Side-chain substitutions in an antibody Fv modelled against ThiS

The antibody fragment covered a largely nonpolar surface of the thiamine biosynthesis protein ThiS from Pseudomonadota, made up of strand residues, adjoining loops and short helical turns. All structures and changes in binding described here came from calculation, not from experiment.

Target sequence: MHILLNGQATETQAATLTALLNEQQIDRSCVACALNGDFVPRGLYDATPINEGSKIEVLSPMQGG

Starting design: VH: EVQLVESGGGLVQPGGSLRLSCAASGFDFSGSPYSWVRQAPGKGLEWVASIFPAIDMTDYADSVKGRFTISADTSKNTAYLQMNSLRAEDTAVYYCAREDLIYRDFGLWGQGTLVTVSS VL: DIQMTQSPSSLSASVGDRVTITCRASQDIYDDLAWYQQKPGKAPKLLIYSADTLESGVPSRFSGSGSGTDFTLTISSLQPEDFATYYCQQSYGVPFTFGQGTKVEIK

Predicted complex (target, then binder):
């Protein structure tokens, strides 16, 4: 499927936010995620589906600045 | 020194408008979300609005949707709350707070600015 | 919206007492719970985040516990500077909501 990850077109086989973070080798404890303009509660990463054309922001306080 | 300073509070009639400012200093302004939290005299805390300037993402409490607009000017390290169609129940001390991006708590608060909506 | 209910609304205690304040969420918020202290005329001060993590500079007599829907703030030995109003806040998601507050007064 094709998504927009941090503004970049990305091809992924991940079906959930957790799967996407694992695919990207990102520690879920160090980031916040927004899906289609809404922050996703951290407890819901395993249960939050991603779909074709999803807009996903993966944000880090230390890496962002 | 790390701080937030609110300004722009005052006395206004019902139906009037006011713009609050929240000036940040001592840290990277665009790296965090910011919230306005208000407290009516003798009452508890009520979240009003949030902005994350880096991605221009905003959220509002239902009590203020359509009347209030949160915005930010990253070149001035300042968040704003434009308050229109003010009502008596909007009377409160308005605090600006920096939200932790990961834990979503409010670790840094300004001193507050009083808004009084009265005939 | 997630309703946060604090108990009690007020309490009277003596210096040295163990004080317990509870907070209940209307849905599972995992450990996304913060506690604040507020003194008259001052902004709230963060004490505890993530249900049980002590904010830097906060005395160790403060502790938090709980997960899911039921949370507790404990002051192990009340000090004169601890007479204040305490609020819980769900940090799970917008709209962020606070408990009604618990006023801790000197007996």
């Amino acid at each position: 499927m094709h998504i927009l990850l941090n503004g970049q077109a990305t091809e992924t086989q991940a079906a959930t936010l957790t799967a996407l973070l694992n695919e990207q080798q990102i520690d879920r404890s160090c980031v916040a995620c927004a899906l289609n303009g809404d922050f996703v509660p951290r407890g819901l990463y395993d249960a939050t589906p991603i779909n074709e054309g999803s807009k996903i922001e993966v944000l880090s306080p230390m890496q962002g600045g | 020194e790390v701080q937030l300073v609110e300004s722009g509070g005052g006395l206004v009639q019902p139906g009037g408008s006011l713009r609050l400012s929240c000036a940040a200093s001592g840290f990277d302004f665009s790296g965090s979300p910011y919230s306005w939290v208000r407290q009516a005299p003798g009452k508890g805390l009520e979240w009003v609005a949030s902005i994350f300037p880096a991605i221009d993402m905003t959220d509002y409490a239902d009590s203020v949707k359509g009347r209030f607009t949160i915005s930010a000017d990253t070149s001035k390290n300042t968040a704003y709350l434009q308050m229109n169609s003010l009502r008596a129940e909007d009377t409160a001390v308005y605090y600006c707070a920096r939200e932790d991006l990961i834990y979503r708590d409010f670790g840094l608060w300004g001193q507050g600015t009083l808004v009084t909506v009265s005939s | 919206d997630i309703q946060m209910t604090q108990s009690p609304s007020s309490l009277s205690a003596s210096v040295g007492d163990r004080v317990t304040i509870t907070c209940r969420a209307s849905q599972d918020i995992y450990d996304d719970l913060a506690w604040y202290q507020q003194k008259p005329g001052k902004a709230p001060k963060l004490l505890i985040y993530s249900a049980d993590t002590l904010e830097s500079g906060v005395p160790s007599r403060f502790s938090g516990s709980g997960s899911g829907t039921d949370f507790t703030l404990t002051i192990s030995s009340l000090q004169p500077e601890d007479f204040a109003t305490y609020y819980c806040q769900q940090s799970y998601g917008v709209p962020f909501t606070f408990g009604q507050g618990t006023k801790v007064e000197i007996k």

Residues are numbered sequentially along each chain, without an antibody numbering scheme. Antibody residues are labelled heavy or light, and all others belong to ThiS. Each variant was made from, and compared with, the best design so far, initially the starting design.

The first variant changed heavy isoleucine 102 to serine. This CDR-H3 isoleucine had rested against Val31, Ala32, Arg42 and Pro61 of the target. The substitution was predicted to be very harmful, and the variant could not be placed reliably on ThiS. A small polar side chain probably could not fill the mostly nonpolar space that the isoleucine had occupied.

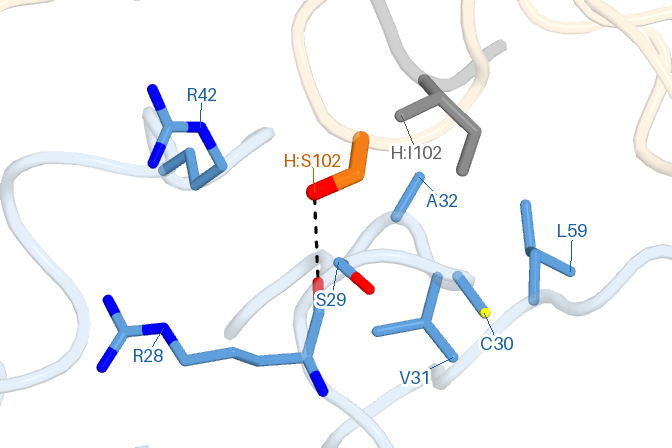
Heavy isoleucine 102 to serine, with the old side chain in gray, the new one in orange and target residues, including Val31, Ala32 and Arg42, in blue. Each close-up shows one of several predicted models, with close polar atoms joined by dashes; only those that persist from model to model count as bonds in the text.

In CDR-L1, changing light tyrosine 30 to arginine replaced a ring that lay against target Gly43. The calculation disfavored this variant. Arginine still reached Gly43, and heavy Met57 gained a contact with target Asp38. Glycine leaves the backbone exposed, and a flat ring may cover it better than a flexible, charged chain, especially beside the positive Arg42 of ThiS.

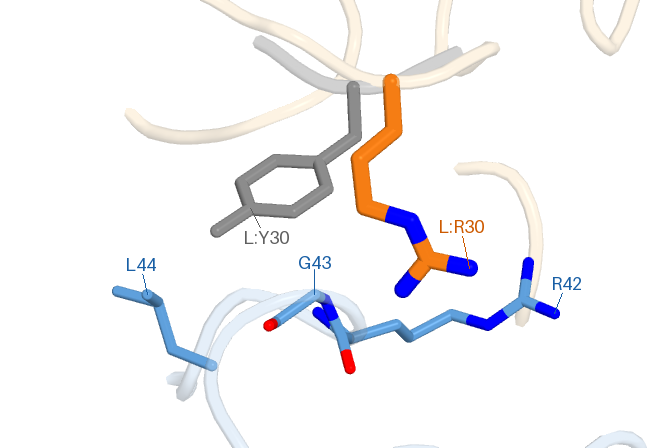
Light tyrosine 30 to arginine, beside target Arg42, Gly43 and Leu44.

Heavy threonine 58 to isoleucine altered a CDR-H2 residue that had no consistent contact with ThiS. It was predicted to be harmless but brought no gain. The isoleucine also stayed clear of the target, so its extra nonpolar surface presumably had nothing to cover. Thr58 was retained.

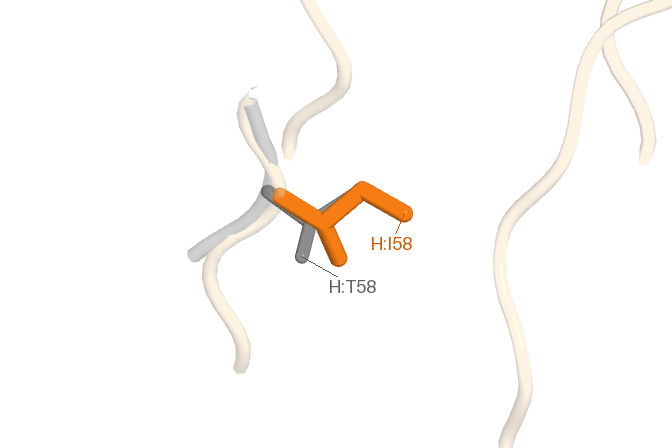
Heavy threonine 58 to isoleucine, with no target residue near enough to be drawn.

Heavy arginine 104 to phenylalanine concerned a CDR-H3 side chain that leaned on target Phe39. The calculation strongly disfavored the change and gave no dependable arrangement of the complex. Although two aromatic rings can pack well, this site may have needed the reach, flexibility or charge of arginine.

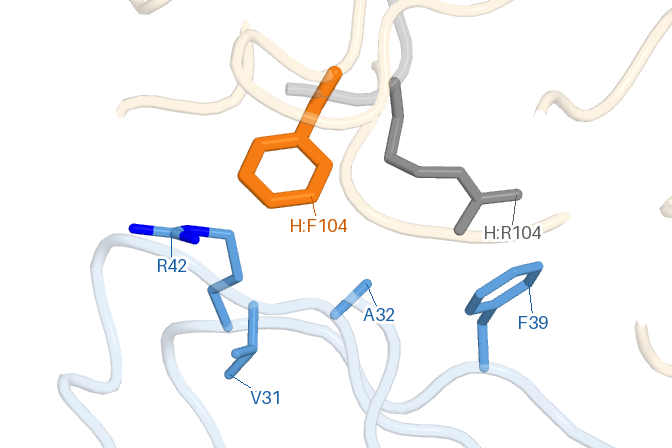
Heavy arginine 104 to phenylalanine, with the variant laid onto the earlier design's pose near target Val31, Ala32, Phe39 and Arg42.

In CDR-H1, heavy aspartate 28 to threonine removed a charge that only grazed Gly64 and Gly65 at the tip of the target's tail. Predicted binding was essentially unchanged. Threonine made no lasting contact, suggesting that the original touch had contributed little, and Asp28 was kept.

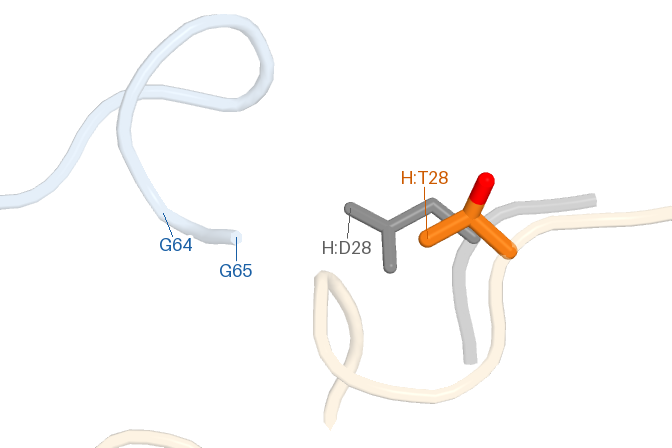
Heavy aspartate 28 to threonine, near target Gly64 and Gly65.

Another CDR-H3 variant changed heavy leucine 101 to serine. The leucine had sat among Ala32, Phe39, Leu59, Ser60 and Pro61 of ThiS. Its replacement was predicted to be severely harmful, and no trustworthy binding geometry emerged. The leucine probably served as a hydrophobic anchor in the middle of the site, a role for which serine is too short and too polar.

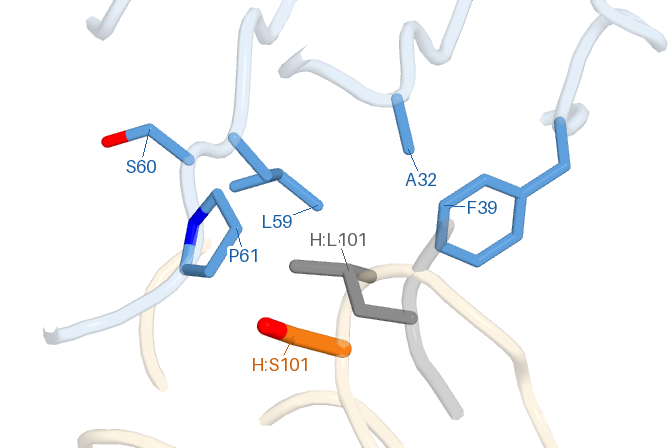
Heavy leucine 101 to serine, among target Ala32, Phe39, Leu59, Ser60 and Pro61.

Heavy alanine 54 to arginine lengthened a CDR-H2 side chain that had made no regular contact with the target. This substitution was favored by the calculation, and the variant became the best design so far. The arginine brushed target Leu59, Ser60 and Gln63. Its length probably let it reach the start of the tail, where backbone oxygens could accept hydrogen bonds, although such light contacts explained the gain only in part. Arg54 was carried into all subsequent variants.

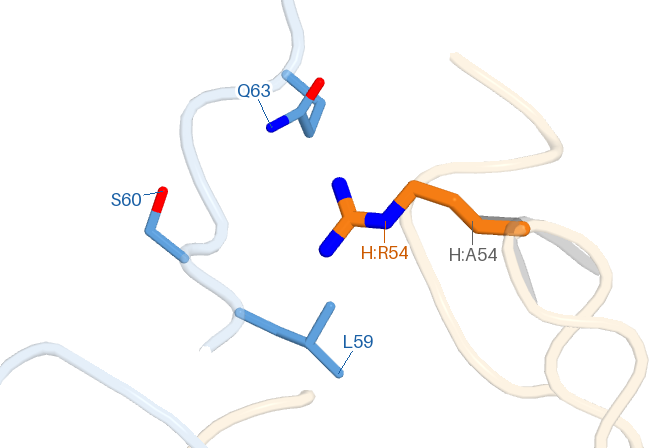
Heavy alanine 54 to arginine, alongside target Leu59, Ser60 and Gln63.

In the same loop, heavy methionine 57 to isoleucine replaced a residue lying over target Gly37 and Phe39. The prediction was neutral, and Met57 stayed. Isoleucine kept the contact with Phe39 but not with Gly37, while heavy Tyr103 took over from heavy Ile102 in touching target Arg42. Either nonpolar side chain seemed adequate for covering Phe39.

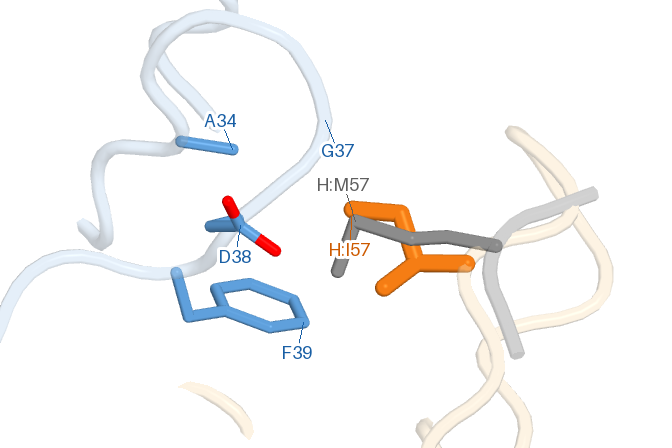
Heavy methionine 57 to isoleucine, facing target Ala34, Gly37, Asp38 and Phe39.

In CDR-L3, light tyrosine 92 to histidine exchanged the ring that rested on target Pro41 and Leu44. This was predicted to be harmless, with no advantage, and was not adopted. Histidine held both contacts, and light Tyr30 additionally reached Leu44. A smaller flat ring could apparently do much the same job.

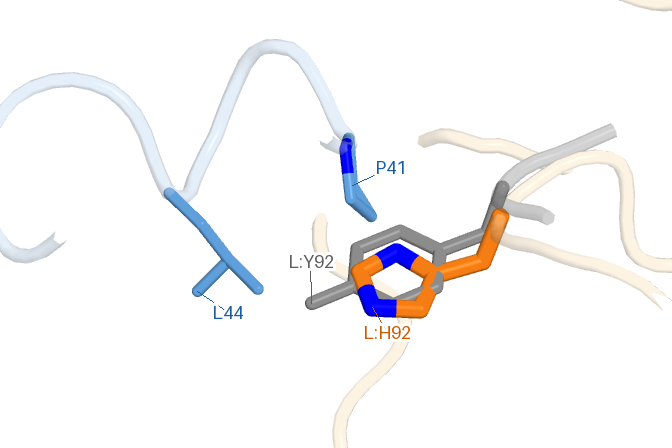
Light tyrosine 92 to histidine, against target Pro41 and Leu44.

Light tyrosine 92 to arginine put a charged chain in place of that same ring over Pro41 and Leu44. The calculation disfavored it by a wide margin. Arginine still touched both target residues, and heavy Ile102 gained a backbone hydrogen bond with target Arg42, but light Tyr30 lost its contact with Gly43. Touching the same residues was thus not enough, perhaps because a flexible cation fitted this nonpolar patch poorly and unsettled the neighboring tyrosine.

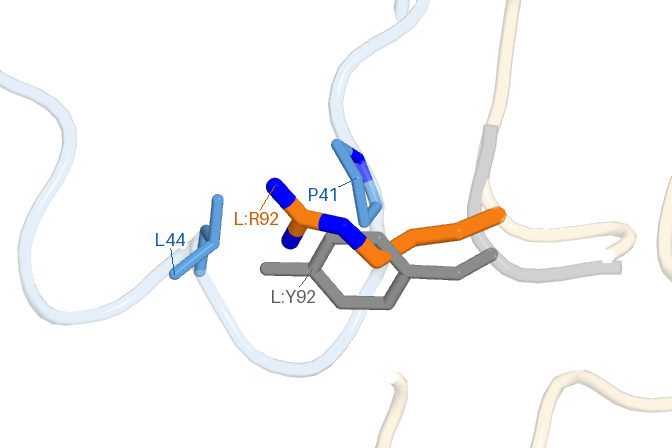
Light tyrosine 92 to arginine, against target Pro41 and Leu44.

Heavy aspartate 28 to serine shortened a residue that, in the best design so far, had no stable contact with ThiS. The calculation neither favored nor disfavored it, and it was set aside. Serine likewise stayed off the target, as might be expected at the rim of the site, and heavy Ile102 lost its contact with target Ala32 without evident cost.

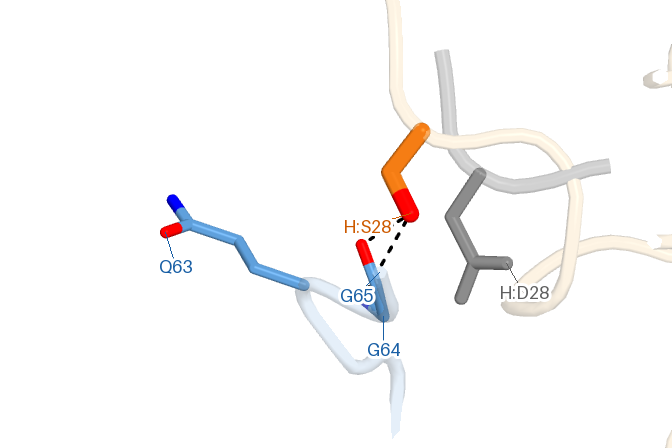
Heavy aspartate 28 to serine, near target Gln63, Gly64 and Gly65.

Light tyrosine 92 to phenylalanine removed only the hydroxyl from the ring that met target Pro41 and Leu44. The substitution was predicted to be helpful, and this variant, carrying both heavy Arg54 and light Phe92, became the best design so far. Phenylalanine preserved both contacts, and heavy Met57 now also touched target Ala34. A wholly nonpolar ring probably suited proline and leucine better than the more polar rings of tyrosine and histidine.

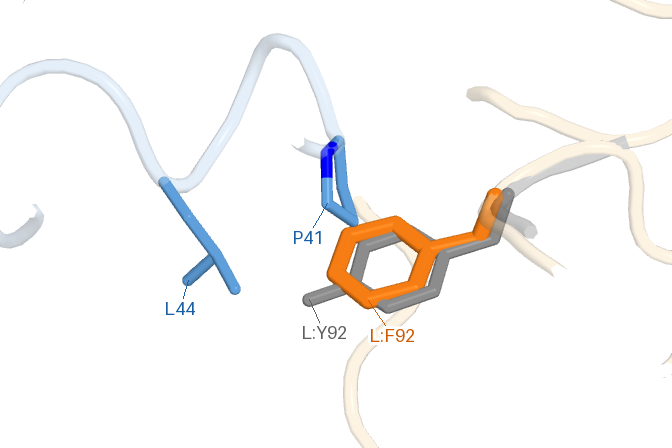
Light tyrosine 92 to phenylalanine, against target Pro41 and Leu44.

Heavy arginine 104 to isoleucine placed a short, branched residue where arginine had lain on target Phe39. A large harmful effect was predicted. Isoleucine made no persistent contact with ThiS, and heavy Ile102 came away from target Ala32 and Arg42. Together with the phenylalanine variant, this suggested that nonpolar bulk could not stand in for arginine, which may also have supported the shape of CDR-H3.

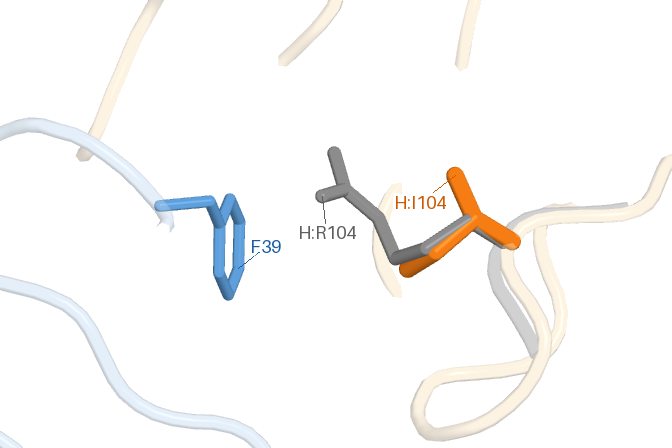
Heavy arginine 104 to isoleucine, beside target Phe39.

Heavy aspartate 28 to glutamate extended an acidic side chain that, in this background, just skimmed target Gln63. It was predicted to be harmless and no more, so it was not retained. Glutamate reached target Met62 and heavy Arg54 formed a hydrogen bond to the backbone of target Ser60, while heavy Ile102 lost its contact with target Arg42. As with threonine and serine, a change at this peripheral position appeared to matter little.

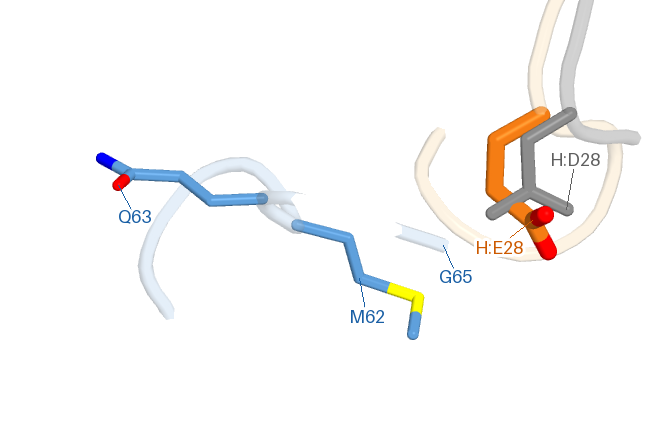
Heavy aspartate 28 to glutamate, near target Met62, Gln63 and Gly65.

Light phenylalanine 92 to isoleucine swapped the ring on target Pro41 and Leu44 for an aliphatic side chain. This variant was heavily disfavored by the calculation. Isoleucine touched Pro41 but no longer Leu44, and heavy Met57 lost its contact with target Ala34. Hydrophobicity alone seemed insufficient, and the breadth of a flat ring was probably needed to lie well across both residues.

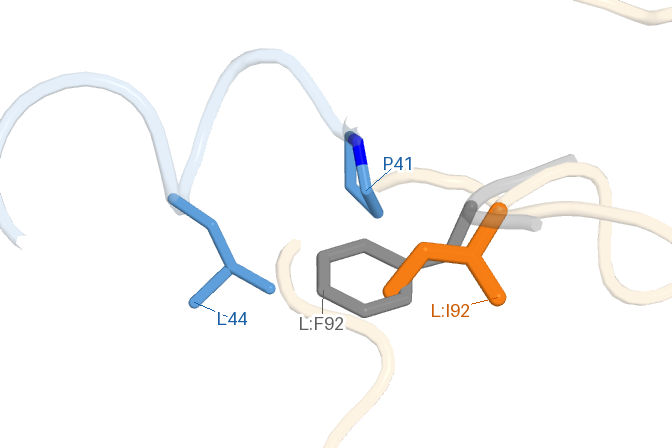
Light phenylalanine 92 to isoleucine, next to target Pro41 and Leu44.

The best design overall combined heavy alanine 54 to arginine with light tyrosine 92 to phenylalanine. It was predicted to bind better than the starting design, with moderate confidence in the modelled interface. In its model, heavy Arg54 lay against target Gln63 and formed a hydrogen bond to that residue's backbone.

Final design: VH: EVQLVESGGGLVQPGGSLRLSCAASGFDFSGSPYSWVRQAPGKGLEWVASIFPRIDMTDYADSVKGRFTISADTSKNTAYLQMNSLRAEDTAVYYCAREDLIYRDFGLWGQGTLVTVSS VL: DIQMTQSPSSLSASVGDRVTITCRASQDIYDDLAWYQQKPGKAPKLLIYSADTLESGVPSRFSGSGSGTDFTLTISSLQPEDFATYYCQQSFGVPFTFGQGTKVEIK

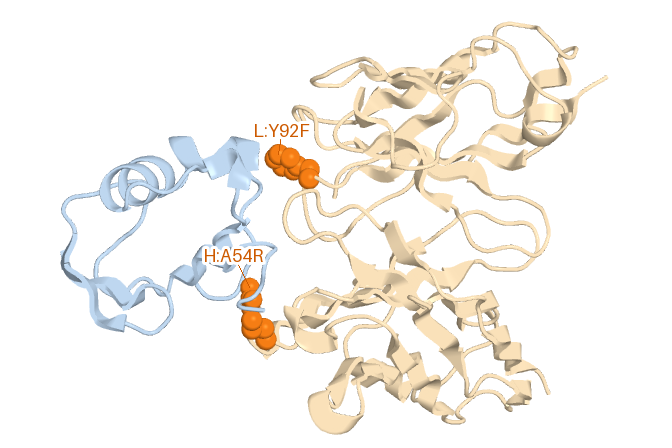
The final complex, with ThiS in pale blue, the antibody in pale orange and the side chains that differ from the start, heavy Arg54 and light Phe92, as orange spheres.

Overall, the predictions favored a binder that covered the nonpolar center of this ThiS surface, from Val31 and Ala32 to Phe39, Leu59 and Pro61, with sizeable hydrophobic side chains at heavy positions 101 and 102. They favored arginine at heavy 104 against Phe39, arginine at heavy 54 reaching toward Gln63, tyrosine at light 30 over Gly43, and a flat ring, preferably phenylalanine, at light 92 across Pro41 and Leu44. Heavy 57 accepted methionine or isoleucine, and heavy 28 and 58 were indifferent to the changes tried. The contacts of heavy Phe52 and Ile55 with target Leu59, and the like charges of heavy Asp59 and target Asp38, went untested. The substitutions to avoid, by these predictions, were serine at heavy 101 or 102, phenylalanine or isoleucine at heavy 104, arginine at light 30 or 92, and isoleucine at light 92.